User: The target is a predicted DNA-binding protein from Rhodobacterales containing a ribbon-helix-helix (RHH) domain.

Target sequence: MTDARPRKRSLTLHGHRTSVSLEEAFWTAFVDMARAKGLSINALAAQIDRDRGVSAGLASAIRVAVLRDLQQMADDPRRDDGDRSGR

Starting minibinder: SNSRPYDRRKMLDFLAKVKQAVREGKSRDEVKAITREFQREGEIDESDVDIITDALIELYLAMQ

Predicted structure:
């Protein structure tokens, strides 16, 4: 039942409801990223939307943001707040 | 059982493959093929593959 296929996710940007299609792994990482930054998922999405300009769709921008954050965490050992889940 | 850090490991494996390909001087088309394999499990728009590929190439070139 669980798979890697994109699923529609609901967001509110600038008072308007929108949706993005994101795989569960990307959605989970995006939620975790928002939590780590002390932001709601809508606030993080708005920040990403603002920073992307007009060159990409929001779902693609979220995927890039998640991947960049994951790479940054992998490169910075001092961001280790104890053992990670699954270690 | 639930969607958790396991899915995160798939993303990290993908990033490691792209990072290595960029460090080896692989072409953009070769890196794009890695991105396609990663996202092939669901239907993806072709522009999503290009956008992710270009962003990761830029990221890893800047880290050299």
């Amino acid at each position: 039942m669980t798979d890697a296929r994109p699923r529609k996710r609901s967001l509110t940007l600038h008072g308007h409801r929108t949706s993005v299609s994101l795989e569960e792994a990307f959605w989970t990482a995006f939620v975790d990223m928002a939590r780590a930054k002390g932001l709601s998922i809508n606030a993080l999405a708005a920040q990403i939307d603002r920073d992307r300009g007009v060159s990409a769709g929001l779902a693609s921008a979220i995927r890039v943001a998640v991947l960049r954050d994951l790479q940054q965490m992998a490169d910075d050992p001092r961001r280790d707040d104890g053992d990670r889940s699954g270690r | 059982s639930n969607s958790r850090p396991y899915d995160r490991r798939k993303m990290l494996d993908f990033l490691a493959k792209v990072k290595q390909a960029v460090r080896e001087g692989k072409s953009r088309d070769e890196v794009k093929a890695i991105t396609r394999e990663f996202q092939r499990e669901g239907e993806i728009d072709e522009s999503d593959v290009d956008i992710i590929t270009d962003a990761l190439i830029e990221l890893y070139l800047a880290m050299q």

Model: All structures and binding changes here are computed predictions, not measurements.

User: Is histidine in place of the binder's Met63 likely to hurt the interaction?

Model: No, predicted binding stays about the same. In helix 3, methionine only grazes target Gln71 and Asp75. Histidine hydrogen-bonds to that aspartate without evident benefit, so the starting design remains the running best.

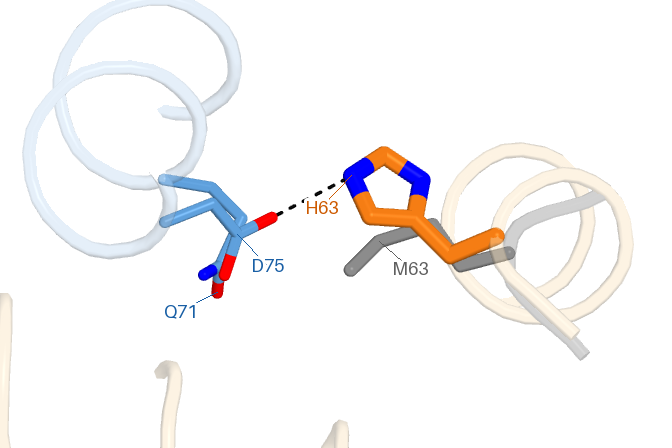
Histidine (orange) in place of Met63 (gray), with target Gln71 and Asp75 (blue). The close-ups each come from a single predicted structure, whose polar contacts are dashed; some don't hold up in repeat predictions, and the text doesn't count them.

User: Does proline in place of Asp45 strengthen or weaken binding?

Model: It is predicted to strengthen it. This loop aspartate has no lasting target contact, whereas proline rests against target Arg63. The pose shifts, and among other changes binder Ile44 meets target Phe26. Proline may help by stiffening the loop as well as by packing. This variant becomes the running best.

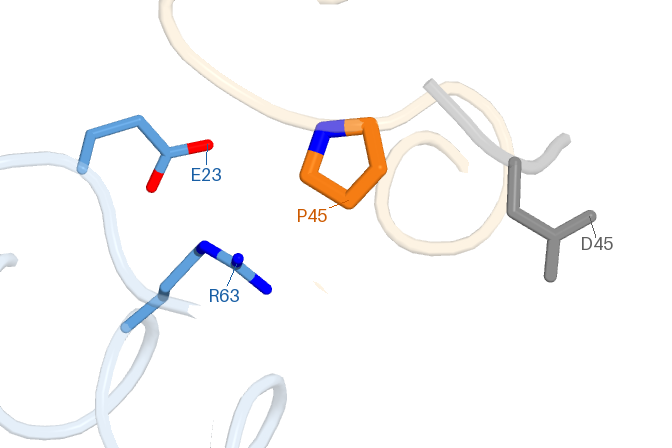
Proline in place of Asp45, with target Glu23 and Arg63 and the old binder overlaid on the new pose.

User: Evaluate the effect of arginine in place of Lys19.

Model: Modelled affinity hardly changes. Either positive side chain forms a salt bridge from helix 1 to target Asp75. Lysine stays.

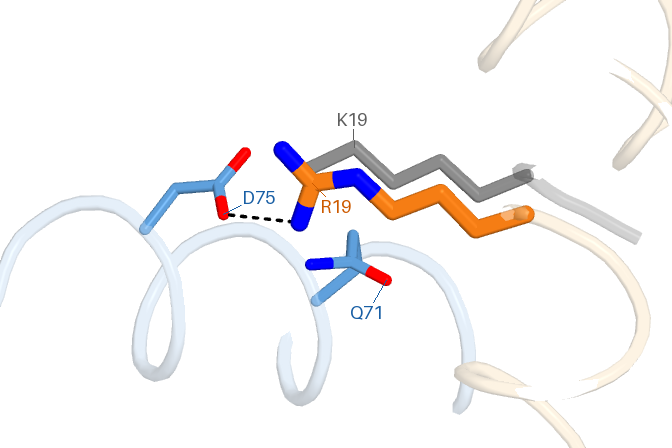
Arginine in place of Lys19, with target Gln71 and Asp75.

User: Would tryptophan in place of Leu15 hurt the interaction?

Model: Yes, predicted binding falls sharply. Leucine, in helix 1, nestles against target Leu67, Leu70 and Gln71. With tryptophan, the binder cannot be placed reliably. The double ring may be too bulky for this spot.

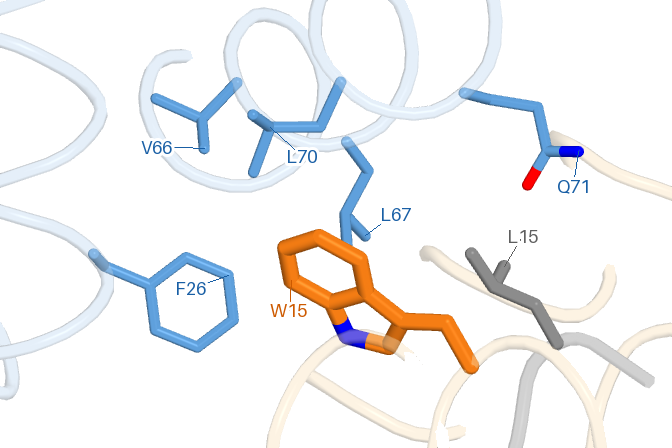
Tryptophan in place of Leu15, with target Phe26, Val66, Leu67, Leu70 and Gln71.

User: Does tryptophan in place of Asp7 strengthen or weaken binding?

Model: Neither, according to the prediction. The helix 1 aspartate brushes target Ala25. Tryptophan packs against it more fully, but that brings no clear advantage, and the swap is dropped.

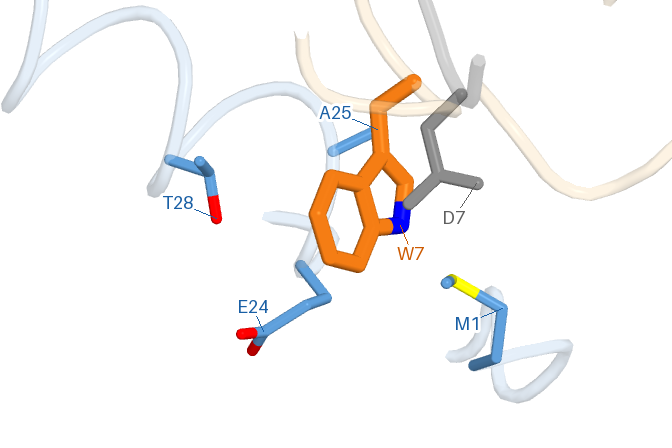
Tryptophan in place of Asp7, with target Met1, Glu24, Ala25 and Thr28.

User: Evaluate isoleucine in place of Phe38.

Model: Computed affinity decreases. Phenylalanine reaches from helix 2 to target Phe26, while isoleucine keeps no stable contact, probably because it is shorter and lacks the ring. Phenylalanine stays.

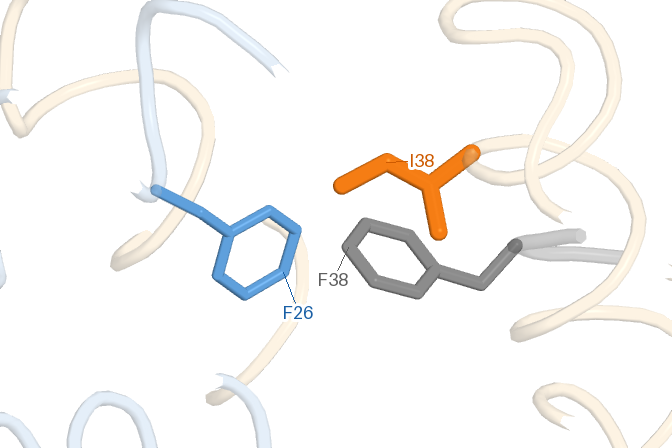
Isoleucine in place of Phe38, with target Phe26.

User: Is proline in place of Asn2 likely to hurt?

Model: No, it is predicted to help, and it joins the running best. Neither residue in this N-terminal loop holds a contact with the target, so contacts do not explain the gain. Proline may restrict the loop's motion.

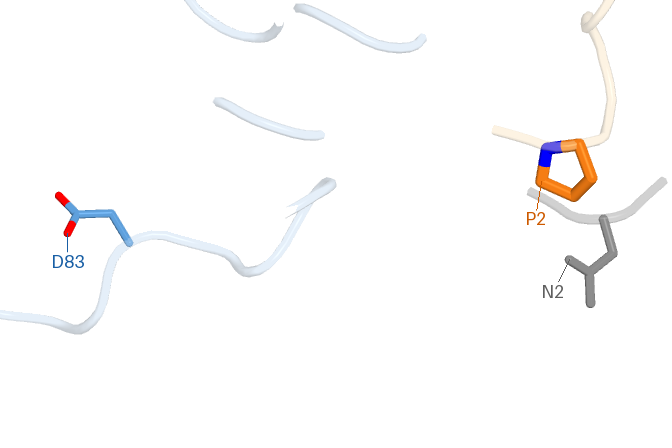
Proline in place of Asn2, with target Asp83.

User: Is binding stronger or weaker with glutamate in place of Leu15?

Model: It is predicted to be far weaker. Leucine's packing against target Leu67, Leu70 and Gln71 gives way to an uncertain binding arrangement. Burying a charge beside those leucines would probably be costly.

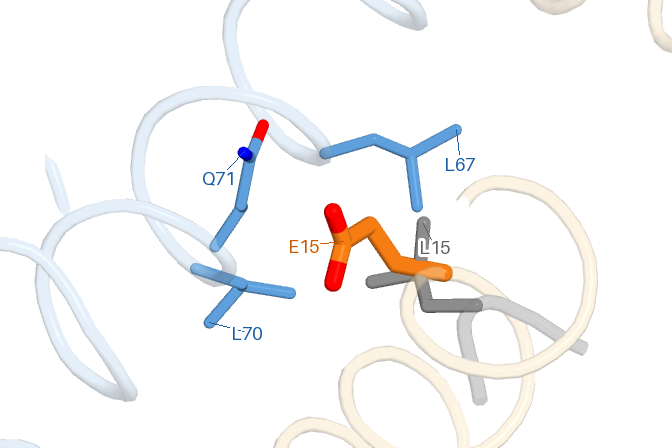
Glutamate in place of Leu15, with target Leu67, Leu70 and Gln71.

User: How does tyrosine in place of Leu15 affect affinity?

Model: Predicted affinity drops steeply, and no dependable pose emerges. The patch that accommodates leucine, target Leu67, Leu70 and Gln71, may not suit a long, rigid ring with a polar tip.

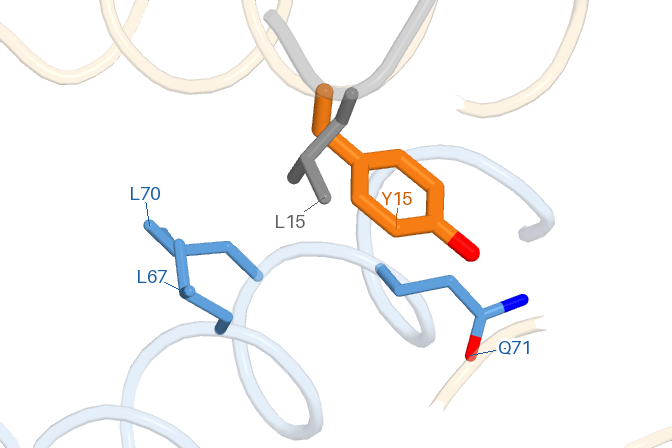
Tyrosine in place of Leu15, with target Leu67, Leu70 and Gln71.

User: With both prolines present, would arginine in place of Lys19 hurt?

Model: No, expected binding is again about the same. Arginine preserves the salt bridge to target Asp75. Binder Arg4 also meets target Asp32, to no clear effect, so lysine remains.

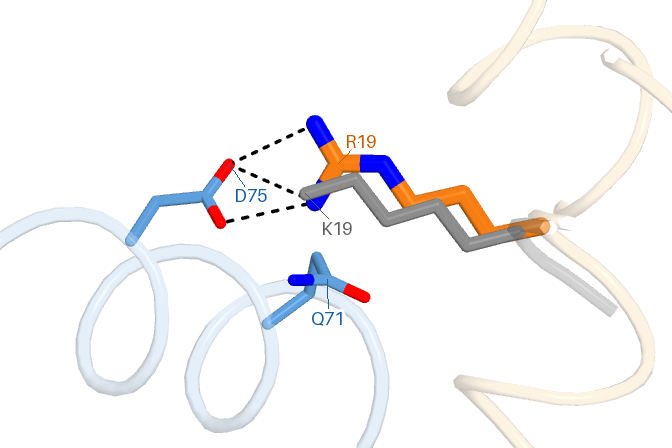
Arginine in place of Lys19, with target Gln71 and Asp75.

User: Does leucine in place of Ile51 strengthen or weaken binding?

Model: Neither; predicted binding holds level. In helix 3, isoleucine lightly touches target Ala56 and Val64, while leucine sits against target Ser60 and Val64. Either hydrophobic shape seems acceptable, and isoleucine stays.

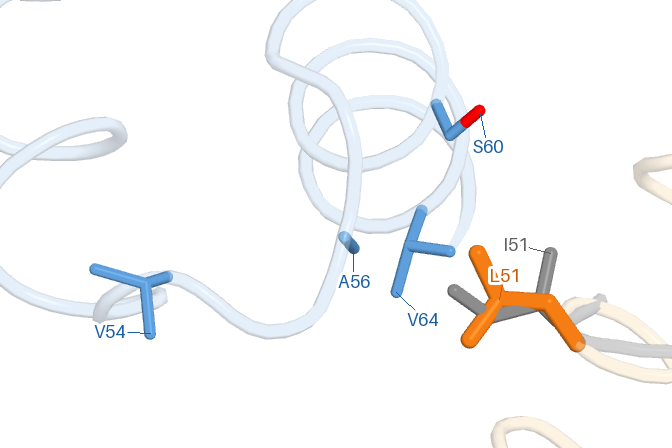
Leucine in place of Ile51, with target Val54, Ala56, Ser60 and Val64.

User: Evaluate tyrosine in place of Arg4.

Model: There is no discernible effect on computed affinity. The loop arginine packs against and hydrogen-bonds to target Thr28, whereas tyrosine finds no steady partner. Binder Tyr6 meets that threonine instead, perhaps compensating. The running best is unchanged.

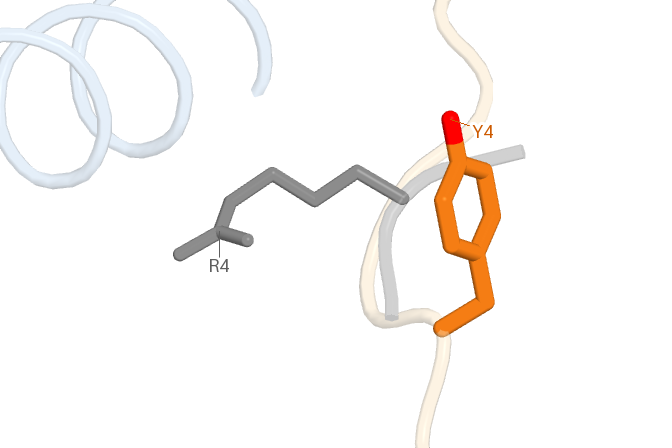
Tyrosine in place of Arg4, with the old binder overlaid on the new pose and no target residue close enough to draw.

User: Is threonine in place of Lys19 likely to hurt?

Model: Yes, modelled binding weakens. Short, neutral threonine trades the salt bridge with target Asp75 for a hydrogen bond to target Gln71. Packing changes elsewhere too, but since arginine is tolerated, losing the long, positive side chain is a plausible cause.

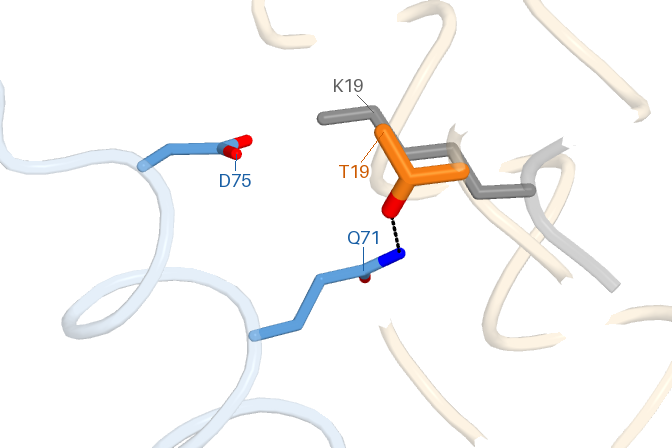
Threonine in place of Lys19, with target Gln71 and Asp75.

User: Does leucine in place of Ser3 strengthen or weaken binding?

Model: It is predicted to strengthen it. The loop serine has no regular target partner. Leucine covers target Ala25 and Ala29, and its backbone hydrogen-bonds to target Asp32. This apparently outweighs the lost packing of binder Arg4 with target Thr28 and binder Phe38 with target Phe26. The swap enters the running best.

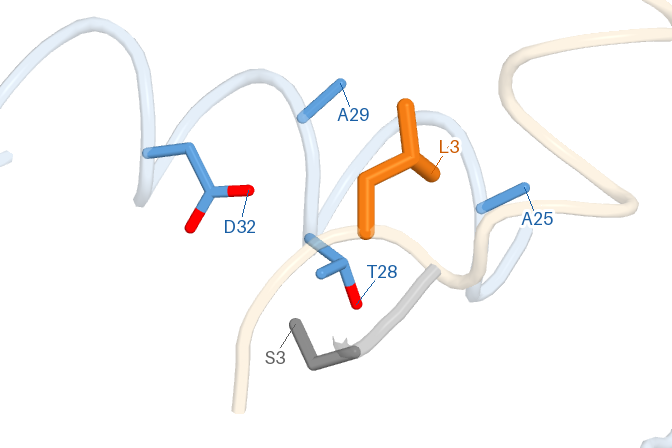
Leucine in place of Ser3, with target Ala25, Thr28, Ala29 and Asp32 and the old binder overlaid on the new pose.

User: Assess tyrosine in place of Asp48.

Model: Predicted affinity decreases. From helix 3, aspartate hydrogen-bonds to target Ser60 and forms a salt bridge with target Arg63. Tyrosine lies in a different pose, against target Asp3, Ala4, Glu23, Ala25 and Phe26, with hydrogen bonds to the target's backbone. The aspartate's charge pairing probably helps anchor the earlier pose.

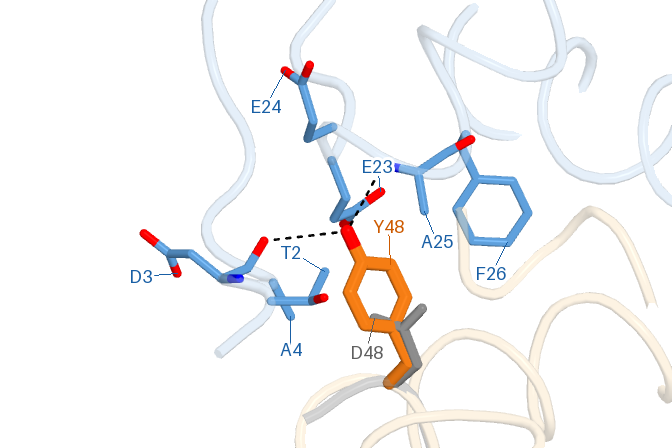
Tyrosine in place of Asp48, with target Asp3, Ala4, Glu23, Ala25 and Phe26 and the old binder overlaid on the new pose.

User: Would phenylalanine in place of Leu15 hurt the interaction?

Model: Yes, the predicted loss is large. Phenylalanine keeps leucine's contact with target Gln71 but loses target Leu67 and Leu70. Among other changes, binder Lys19 loses its salt bridge to target Asp75. Hydrophobicity alone seems insufficient here without leucine's shape.

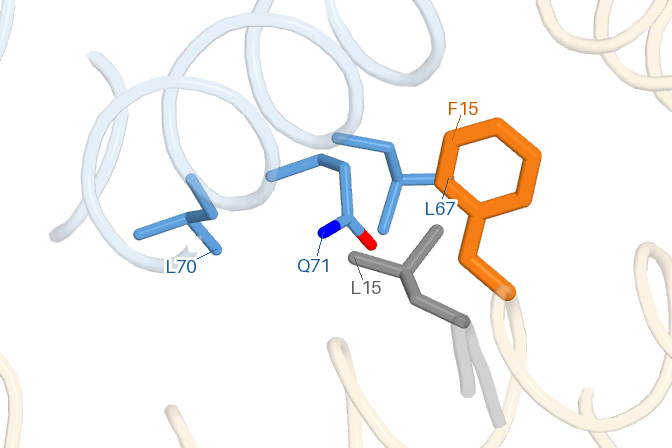
Phenylalanine in place of Leu15, with target Leu67, Leu70 and Gln71.

User: Which variant ranks highest overall?

Model: The one with proline in place of Asn2, leucine in place of Ser3 and proline in place of Asp45. It is predicted to bind far better than the start, with a confidently modelled interface.

Its sequence: SPLRPYDRRKMLDFLAKVKQAVREGKSRDEVKAITREFQREGEIPESDVDIITDALIELYLAMQ

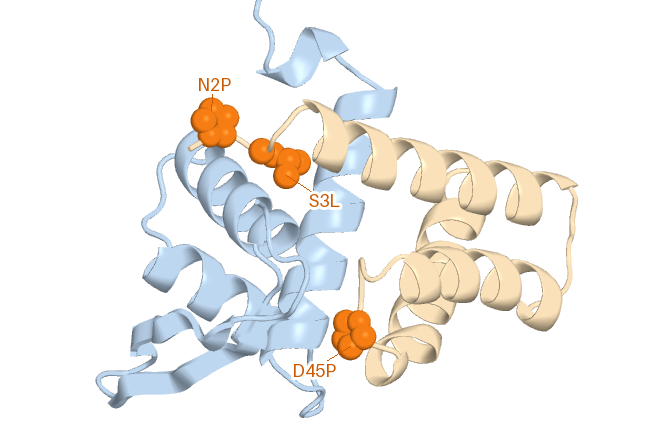
The whole final complex, with the target pale blue, the binder pale orange and side chains that differ from the start as orange spheres.

User: What does this target want from a binder?

Model: The predictions favor a closely fitted hydrophobic center flanked by charge pairs. Binder Met11, Phe14 and Leu15 together cover target Ala25, Phe26, Leu67, Leu70 and Gln71, with leucine strongly preferred at 15. On the flanks, they favor lysine or arginine at binder position 19 for target Asp75, and aspartate at 48 for target Ser60 and Arg63. Binder Glu58, Leu59 and Tyr60 add contacts around target Arg68 and Gln71, though no variant tests them.

In the binder's loops, the predictions favor proline at 2 and 45, and leucine at 3 against the target's small alanine side chains. They disfavor aromatic rings or glutamate at 15, threonine at 19, tyrosine at 48 and isoleucine at 38, although Phe38 has no steady target contact in the final design. Added contacts at binder positions 7, 51 and 63 bring no clear predicted gain.